# Shaping a nanobody's interface with cytochrome C

The target is cytochrome C from Gammaproteobacteria: MGIAAQVCAAEPMPDHSMAERGRYIAQVSGCNDCHTSGYLLNDGNVPTAQWLKGDSFGWRGPWGTTYPPNLRIFVSNMSEDEWVITAKSLKRRPPMPWFNLNAMSEPDLRALYQFIRSLGEPGQPAPAYLPPGEEPKTPYALFP

The starting nanobody, numbered sequentially along its chain as the target is, reads: EVQLVESGGGLVQAGGSLRLSCVASGIGDDLDEMAWYRQPPGNERDWVATIIGDKTIYADSVKGRFTVSRDNAKNTLYLQMNSLEPEDTATYYCWDRFDQIWGQGTLVTVSS

This is the structural model for those sequences.
């Protein structure tokens, strides 16, 4: 079979779309845990149409209060190549595990990009970061 | 509080060069993830270039003509623009992606 270079010693891999692989990566790497409102509280039962639009639930600690950004907005102005470079290099405030994103393989990052770009209308941005000393107006988790 | 101030815009003939500066004040490490955007008159902002860590990437329309760089000692981001074309006419903005802070913009006009 001619798909060859990736699987030349064996039967061709089952045919998966990039977006389908990206969906899997988004689920198992935990993107929905914070970037999809209600995901954790509903045992992951949130329709794909609502995935990765950010959340107004804050994460407060010594760093101030961070909000999970709307990932549909975040990637909408990037090319796939820019996303790969950005994902491998970015740093963020807690609790975003940016070091795990930096570790993701390039094929998985490209799959994730295609999935996020397939999700439809981005909606509204998440609330902006609040520096230490500023009180959040929405619910939040407090870290020592 | 981080503020970004662009400068270096002006009128230049096609084929010419300009160097834009973006000076960050307030916080010194915000230059790690920076981008340049431009807004042509009457149009939406378009991405031009990104610098993150030691990596750079450019929009196809400017690759080979524009170079982004930074001087962390001066808290300054630069955009060197060579071989300018009339379609490069725009207000140019620097953007700190970490804190989502935009500069005020500097106008570049390229005459034919």

All structures and binding effects described here are predicted by computation, and none has been measured.

## CDR2, CDR3 and the target's arginines

The predicted effect of I52V/F98E/D99N on binding is favorable. In CDR2, the smaller V52 keeps the packing that I52 makes against target T86, S89 and L90. In CDR3, F98 lies against target K91, R92 and R93, whereas E98 rests on R92 and forms a salt bridge with R93. Position 99 gives up its own bridge to R93, and N99 instead packs against target A128 and hydrogen-bonds to the backbone of Y129.

Elsewhere, binder V2 reaches target A128, the backbone of binder I27 bonds to target R93, and binder E33 meets target F74, while binder I57 leaves target D81 and E82. Moving the negative charge to position 98 plausibly satisfies R93 while freeing position 99 for a neighboring loop. All three substitutions are carried forward in the new parent, the best design so far.

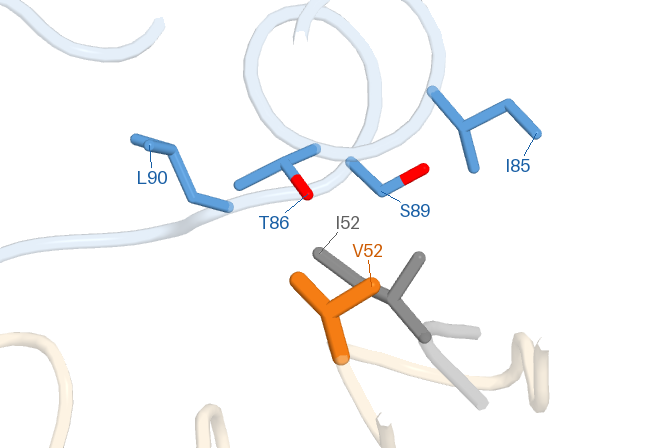
I52V is shown beside target I85, T86, S89 and L90, with the old side chain in gray, the new one in orange and target residues in blue. Each close-up shows one of several predicted models, with close polar atoms joined by dashes; a bond that most other predictions lack is treated as absent in the text.

K55D/Q100I is a large predicted loss for binding. In the parent, binder K55 only grazes target S89, but Q100 hydrogen-bonds to the backbone of target N70 and lies against I73. Isoleucine has no side-chain group to make that bond, and K55D reverses a charge. The variant cannot be placed reliably on the target, so either substitution could be responsible. The parent stays.

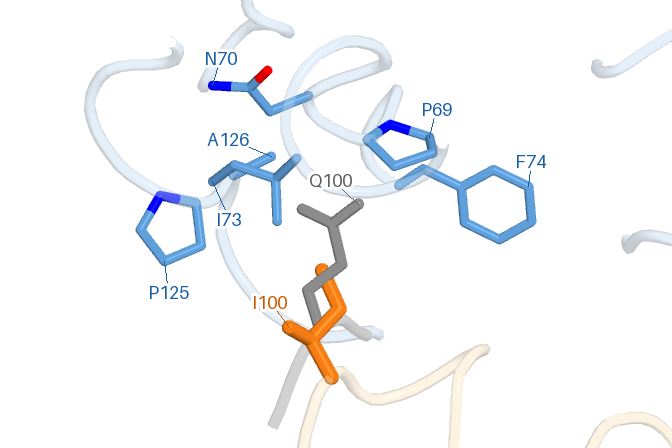
Q100I is shown with target P69, N70, I73, F74, P125 and A126.

## The CDR1 rim and the CDR2 patch

Binding is evaluated for G26D/D29N, which is predicted to hurt it severely. Both positions lie at the rim of the parent's interface, G26 near target Y129 and P131, and D29 near target R93. The variant has no dependable bound model, and such light contacts do not explain so large a loss. The parent is kept.

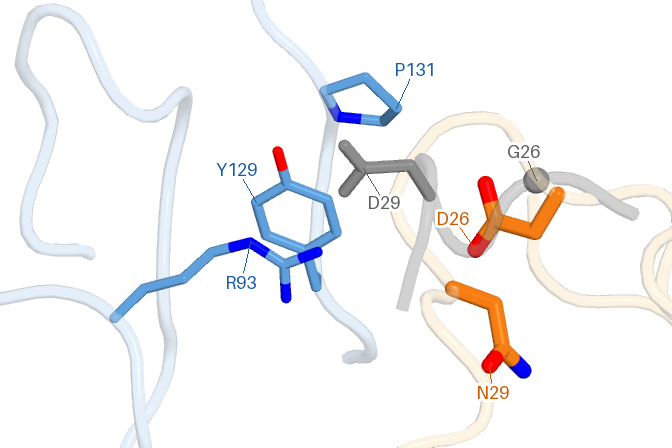
G26D/D29N is overlaid on the parent's pose near target R93, Y129 and P131.

When the binder is modified through G26A/G28L/V52L, its predicted affinity falls sharply. The parent's G26 and G28 skim target Y129 and P131, with G28 also near R93, while V52 fits against target T86, S89 and L90. No convincing complex emerges for the variant. Replacing the glycines may restrict CDR1, or leucine may fit poorly where the beta-branched valine and isoleucine both pack. None of the three is retained.

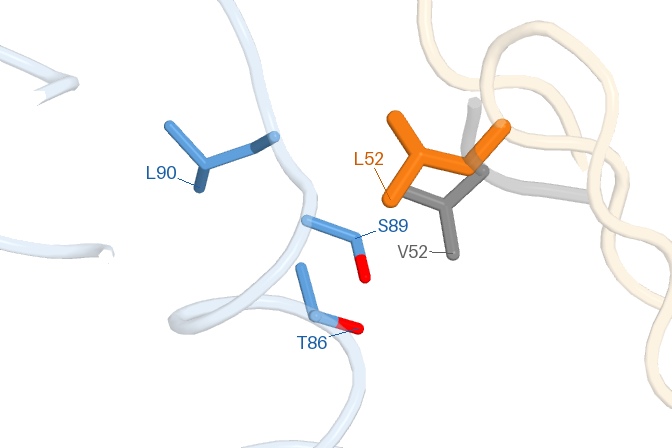
V52L is shown against target T86, S89 and L90.

## CDR3 and its polar partners

The computed effect of E98D on binding is strongly detrimental. Binder E98 lies along target R92 and pairs with R93, whereas the aspartate variant finds no clear binding position. The charge is unchanged and the side chain is just one methylene shorter, which suggests that an acid here needs glutamate's reach. The parent keeps E98.

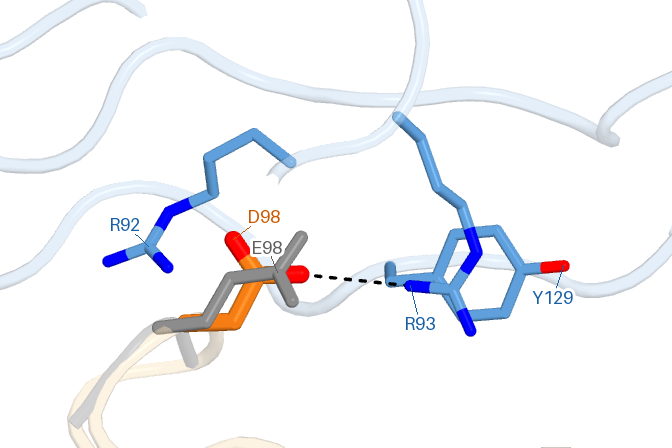
E98D is shown with target R92, R93 and Y129.

I27Y/W95F/E98D is a large loss for modelled binding. In the parent, I27 bonds to target R93 through its backbone, W95 rests on target I73, and E98 engages target R92 and R93. The variant's placement is too uncertain to assign new contacts. Since E98D is very damaging alone, this says little about the other two substitutions, and the parent stands.

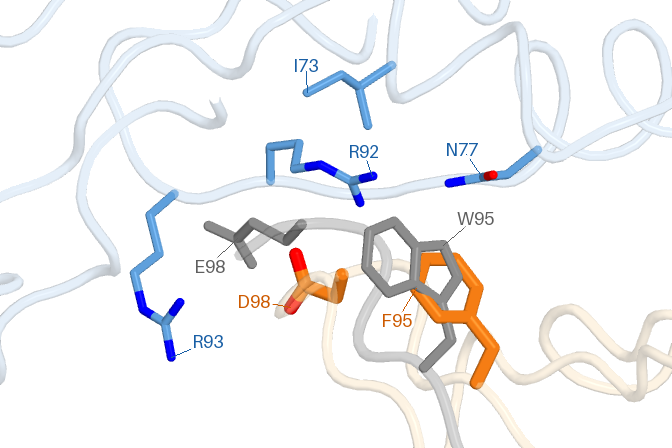
E98D and W95F are shown with target I73, N77, R92 and R93.

Binding is evaluated for N99D, which hurts it greatly in the prediction. Binder N99 sits against target A128 and bonds to the Y129 backbone, while the variant yields no trustworthy complex. Aspartate has nearly the same shape but adds a charge and lacks the amide's hydrogen-bond donor. D99 does pair with target R93 in the starting design, so the trouble may be context: E98 now holds that arginine, and a second acid may compete with it. N99 stays.

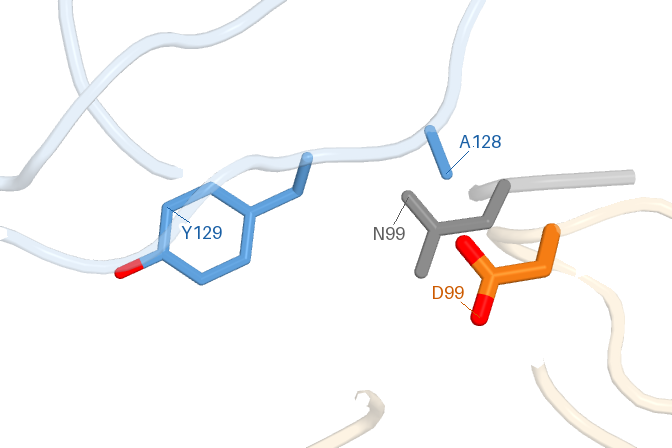
N99D is shown beside target A128 and Y129.

With R97S/E98D, the binder's expected affinity drops steeply. The parent's R97 packs against target M78 and forms a salt bridge with E82, a role that a short, neutral serine is unlikely to fill. No reliable bound arrangement is found, but the presence of E98D hides any separate cost of R97S. Both are discarded.

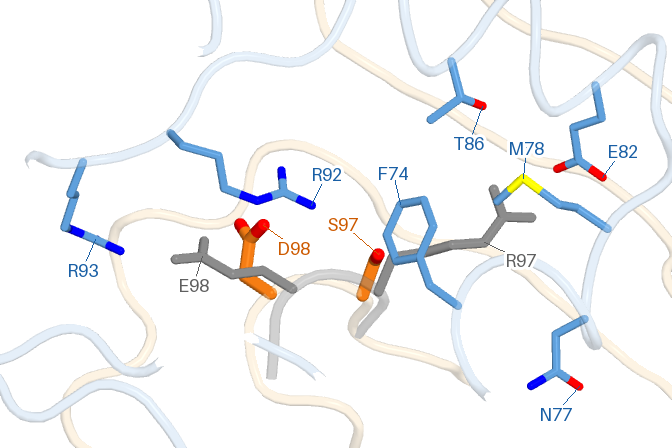
R97S/E98D is overlaid on the parent's pose among target M78, E82, T86, R92 and R93.

## Loop glycines and the helical face

The predicted effect of G28A on binding is highly detrimental. Binder G28 only brushes target R93, Y129 and P131, yet adding a methyl group leaves the variant without a well-defined complex. The contacts do not explain this, although glycine may permit a CDR1 backbone shape that other residues disfavor. The parent is unchanged.

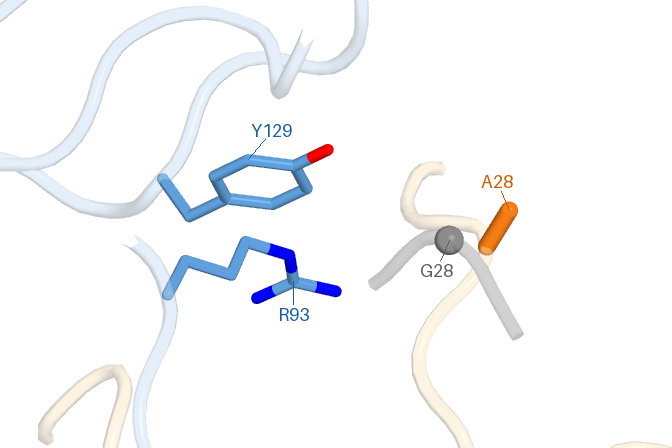
G28A is overlaid on the parent's pose near target R93 and Y129.

G26S/R97I is a predicted loss for binding. S26 makes no lasting contact where glycine skims target Y129 and P131. I97 packs against target F74, giving up arginine's contact with M78 and its salt bridge with E82.

The binder shifts, so that its Y37 bonds to target E82, its I57 meets D81 and its E98 pairs with R92. Meanwhile binder V2, I27 and E33 lose their respective contacts with target A128, R93 and F74. Losing the charge pair with E82 is a plausible cause, though G26S may contribute. The parent is retained.

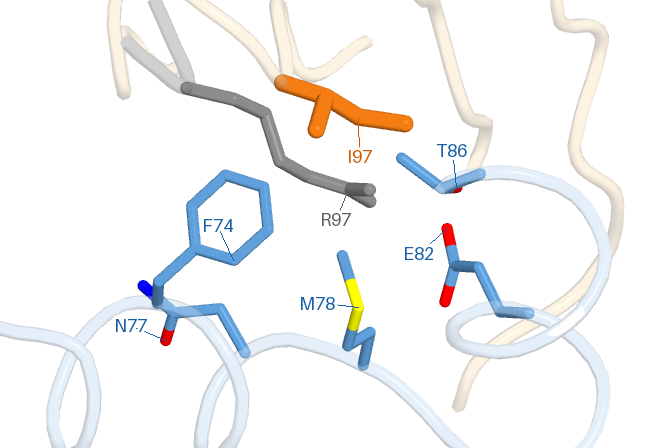
R97I is shown with target F74, N77, M78, E82 and T86.

Binding is evaluated for G28E/G53N/W95L, which is computed to hurt it. N53 turns a glancing contact with target S89 into a hydrogen bond to its backbone, and binder T50 gains packing against target E82. However, L95 loses tryptophan's hold on target I73, and E28 keeps only a faint touch on P131. Binder V2, I27 and E33 again lose their contacts with target A128, R93 and F74. The new hydrogen bond apparently cannot repay these scattered losses, and the variant is set aside.

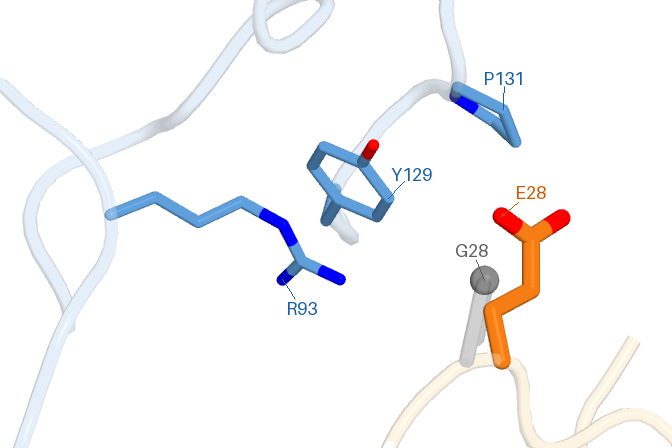
G28E is shown with target R93, Y129 and P131.

## Around target R92 and the adjoining helix

When the binder is modified through E33F, its predicted affinity rises. In CDR1, E33 touches target F74 and forms a salt bridge with R92. F33 gives up the bridge but packs against target F74, T86, L90 and R92. Binder E98 now pairs with R92, and binder Q100 reaches target P125. The ring seems to cover a largely nonpolar patch while another acid takes over the arginine. This variant becomes the parent.

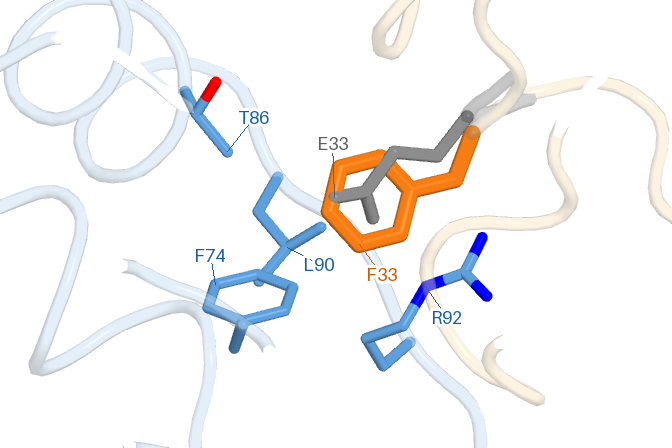
E33F is shown among target F74, T86, L90 and R92.

The modelled effect of D30E/T50Q/K55Q on binding is strongly detrimental. Binder D30 forms salt bridges with target R92 and R93, but E30 keeps only R93. In CDR2, Q50 bonds to target T86 in place of threonine's bond to E82, and Q55 bonds to S89 where lysine merely grazes I85 and S89. Binder Q100 also leaves target P125. Bonds to neutral residues may be poor replacements for contacts with charged ones, though no single substitution can be blamed. The parent stays.

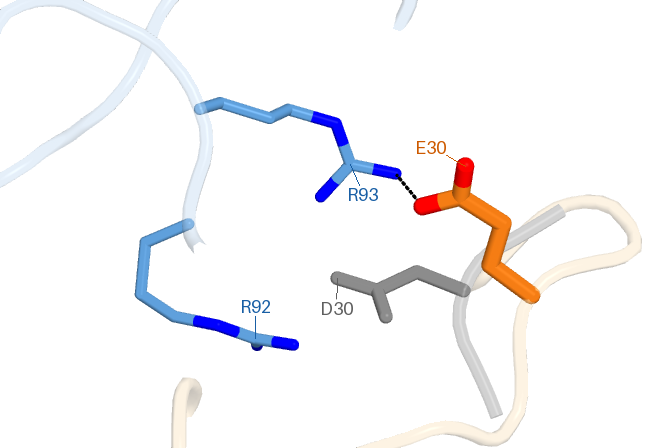
D30E is shown with target R92 and R93.

F33D/I101L is a predicted gain for binding. D33 surrenders the ring's packing against target F74, T86 and L90, but stays against R92 and forms a salt bridge with it. In CDR3, L101 only brushes target A128, as I101 does. Binder D32 now packs against target K91 and bonds to its backbone, and the backbone of binder E1 bonds to target E134. Binder R97 loses target M78, and Q100 loses P125.

Position 33 thus appears to work through either broad packing or a short-reach charge pair, with aspartate perhaps letting its neighbor D32 approach the target. The share due to I101L is unknown, and both substitutions pass into the new parent.

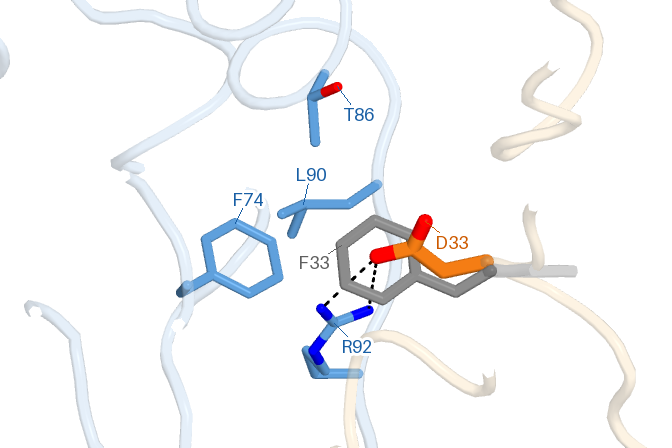
F33D is shown among target F74, T86, L90 and R92.

Binding is evaluated for V52I/K55V/E98F, which is predicted to hurt it badly. I52 keeps valine's contacts with target T86, S89 and L90, and F98 rests on target R92 as E98 does in this parent. V55 only skims I85 and S89, whereas K55 packs against I85. Binder E1 loses its bond to target E134, and D32 its packing against K91. These modest changes do not fully explain the loss, though removing an acid beside the target's arginines may matter. The parent is kept.

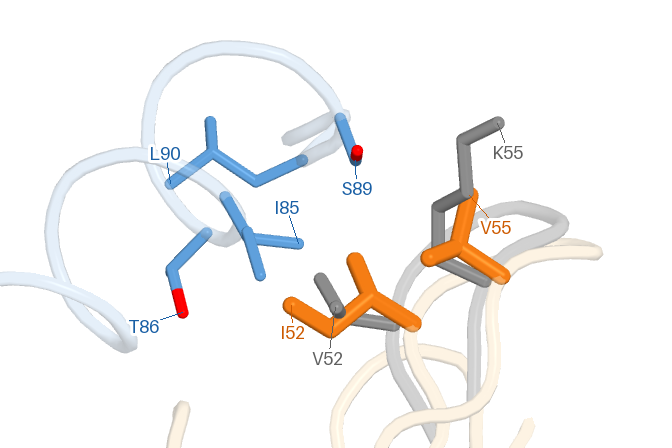
V52I and K55V are shown with target I85, T86, S89 and L90.

## The whole interface

The best design carries E33D/I52V/F98E/D99N/I101L and is predicted to bind far better than the starting nanobody, with a confidently modelled interface. Its sequence is: EVQLVESGGGLVQAGGSLRLSCVASGIGDDLDDMAWYRQPPGNERDWVATIVGDKTIYADSVKGRFTVSRDNAKNTLYLQMNSLEPEDTATYYCWDRENQLWGQGTLVTVSS

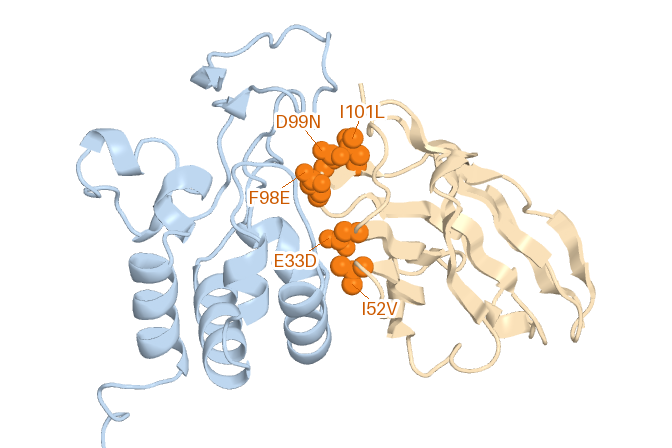
The whole final complex is shown with the target in pale blue, the binder in pale orange and the side chains that differ from the start as orange spheres.

The predictions favor acidic binder residues facing the target's K91, R92 and R93: aspartates at 30, 32 and 33, and glutamate at 98. Phenylalanine is also workable at 33. On the helical face, they favor binder R97, W47 and T50 around target E82, a compact V52 against T86, S89 and L90, and K55 and I57 against I85. In CDR3, they favor the neutral amides N99 and Q100, which bond to the target backbone at Y129 and N70 respectively, and keeping the large W95 ring.

The clearest things to avoid, each a large predicted loss alone, are shortening E98 to aspartate, placing another acid beside it at 99, and replacing G28 with alanine. Substitutions at G26, K55, W95 and R97 appear only in unfavorable combinations, so the case for leaving those positions alone is suggestive but less direct.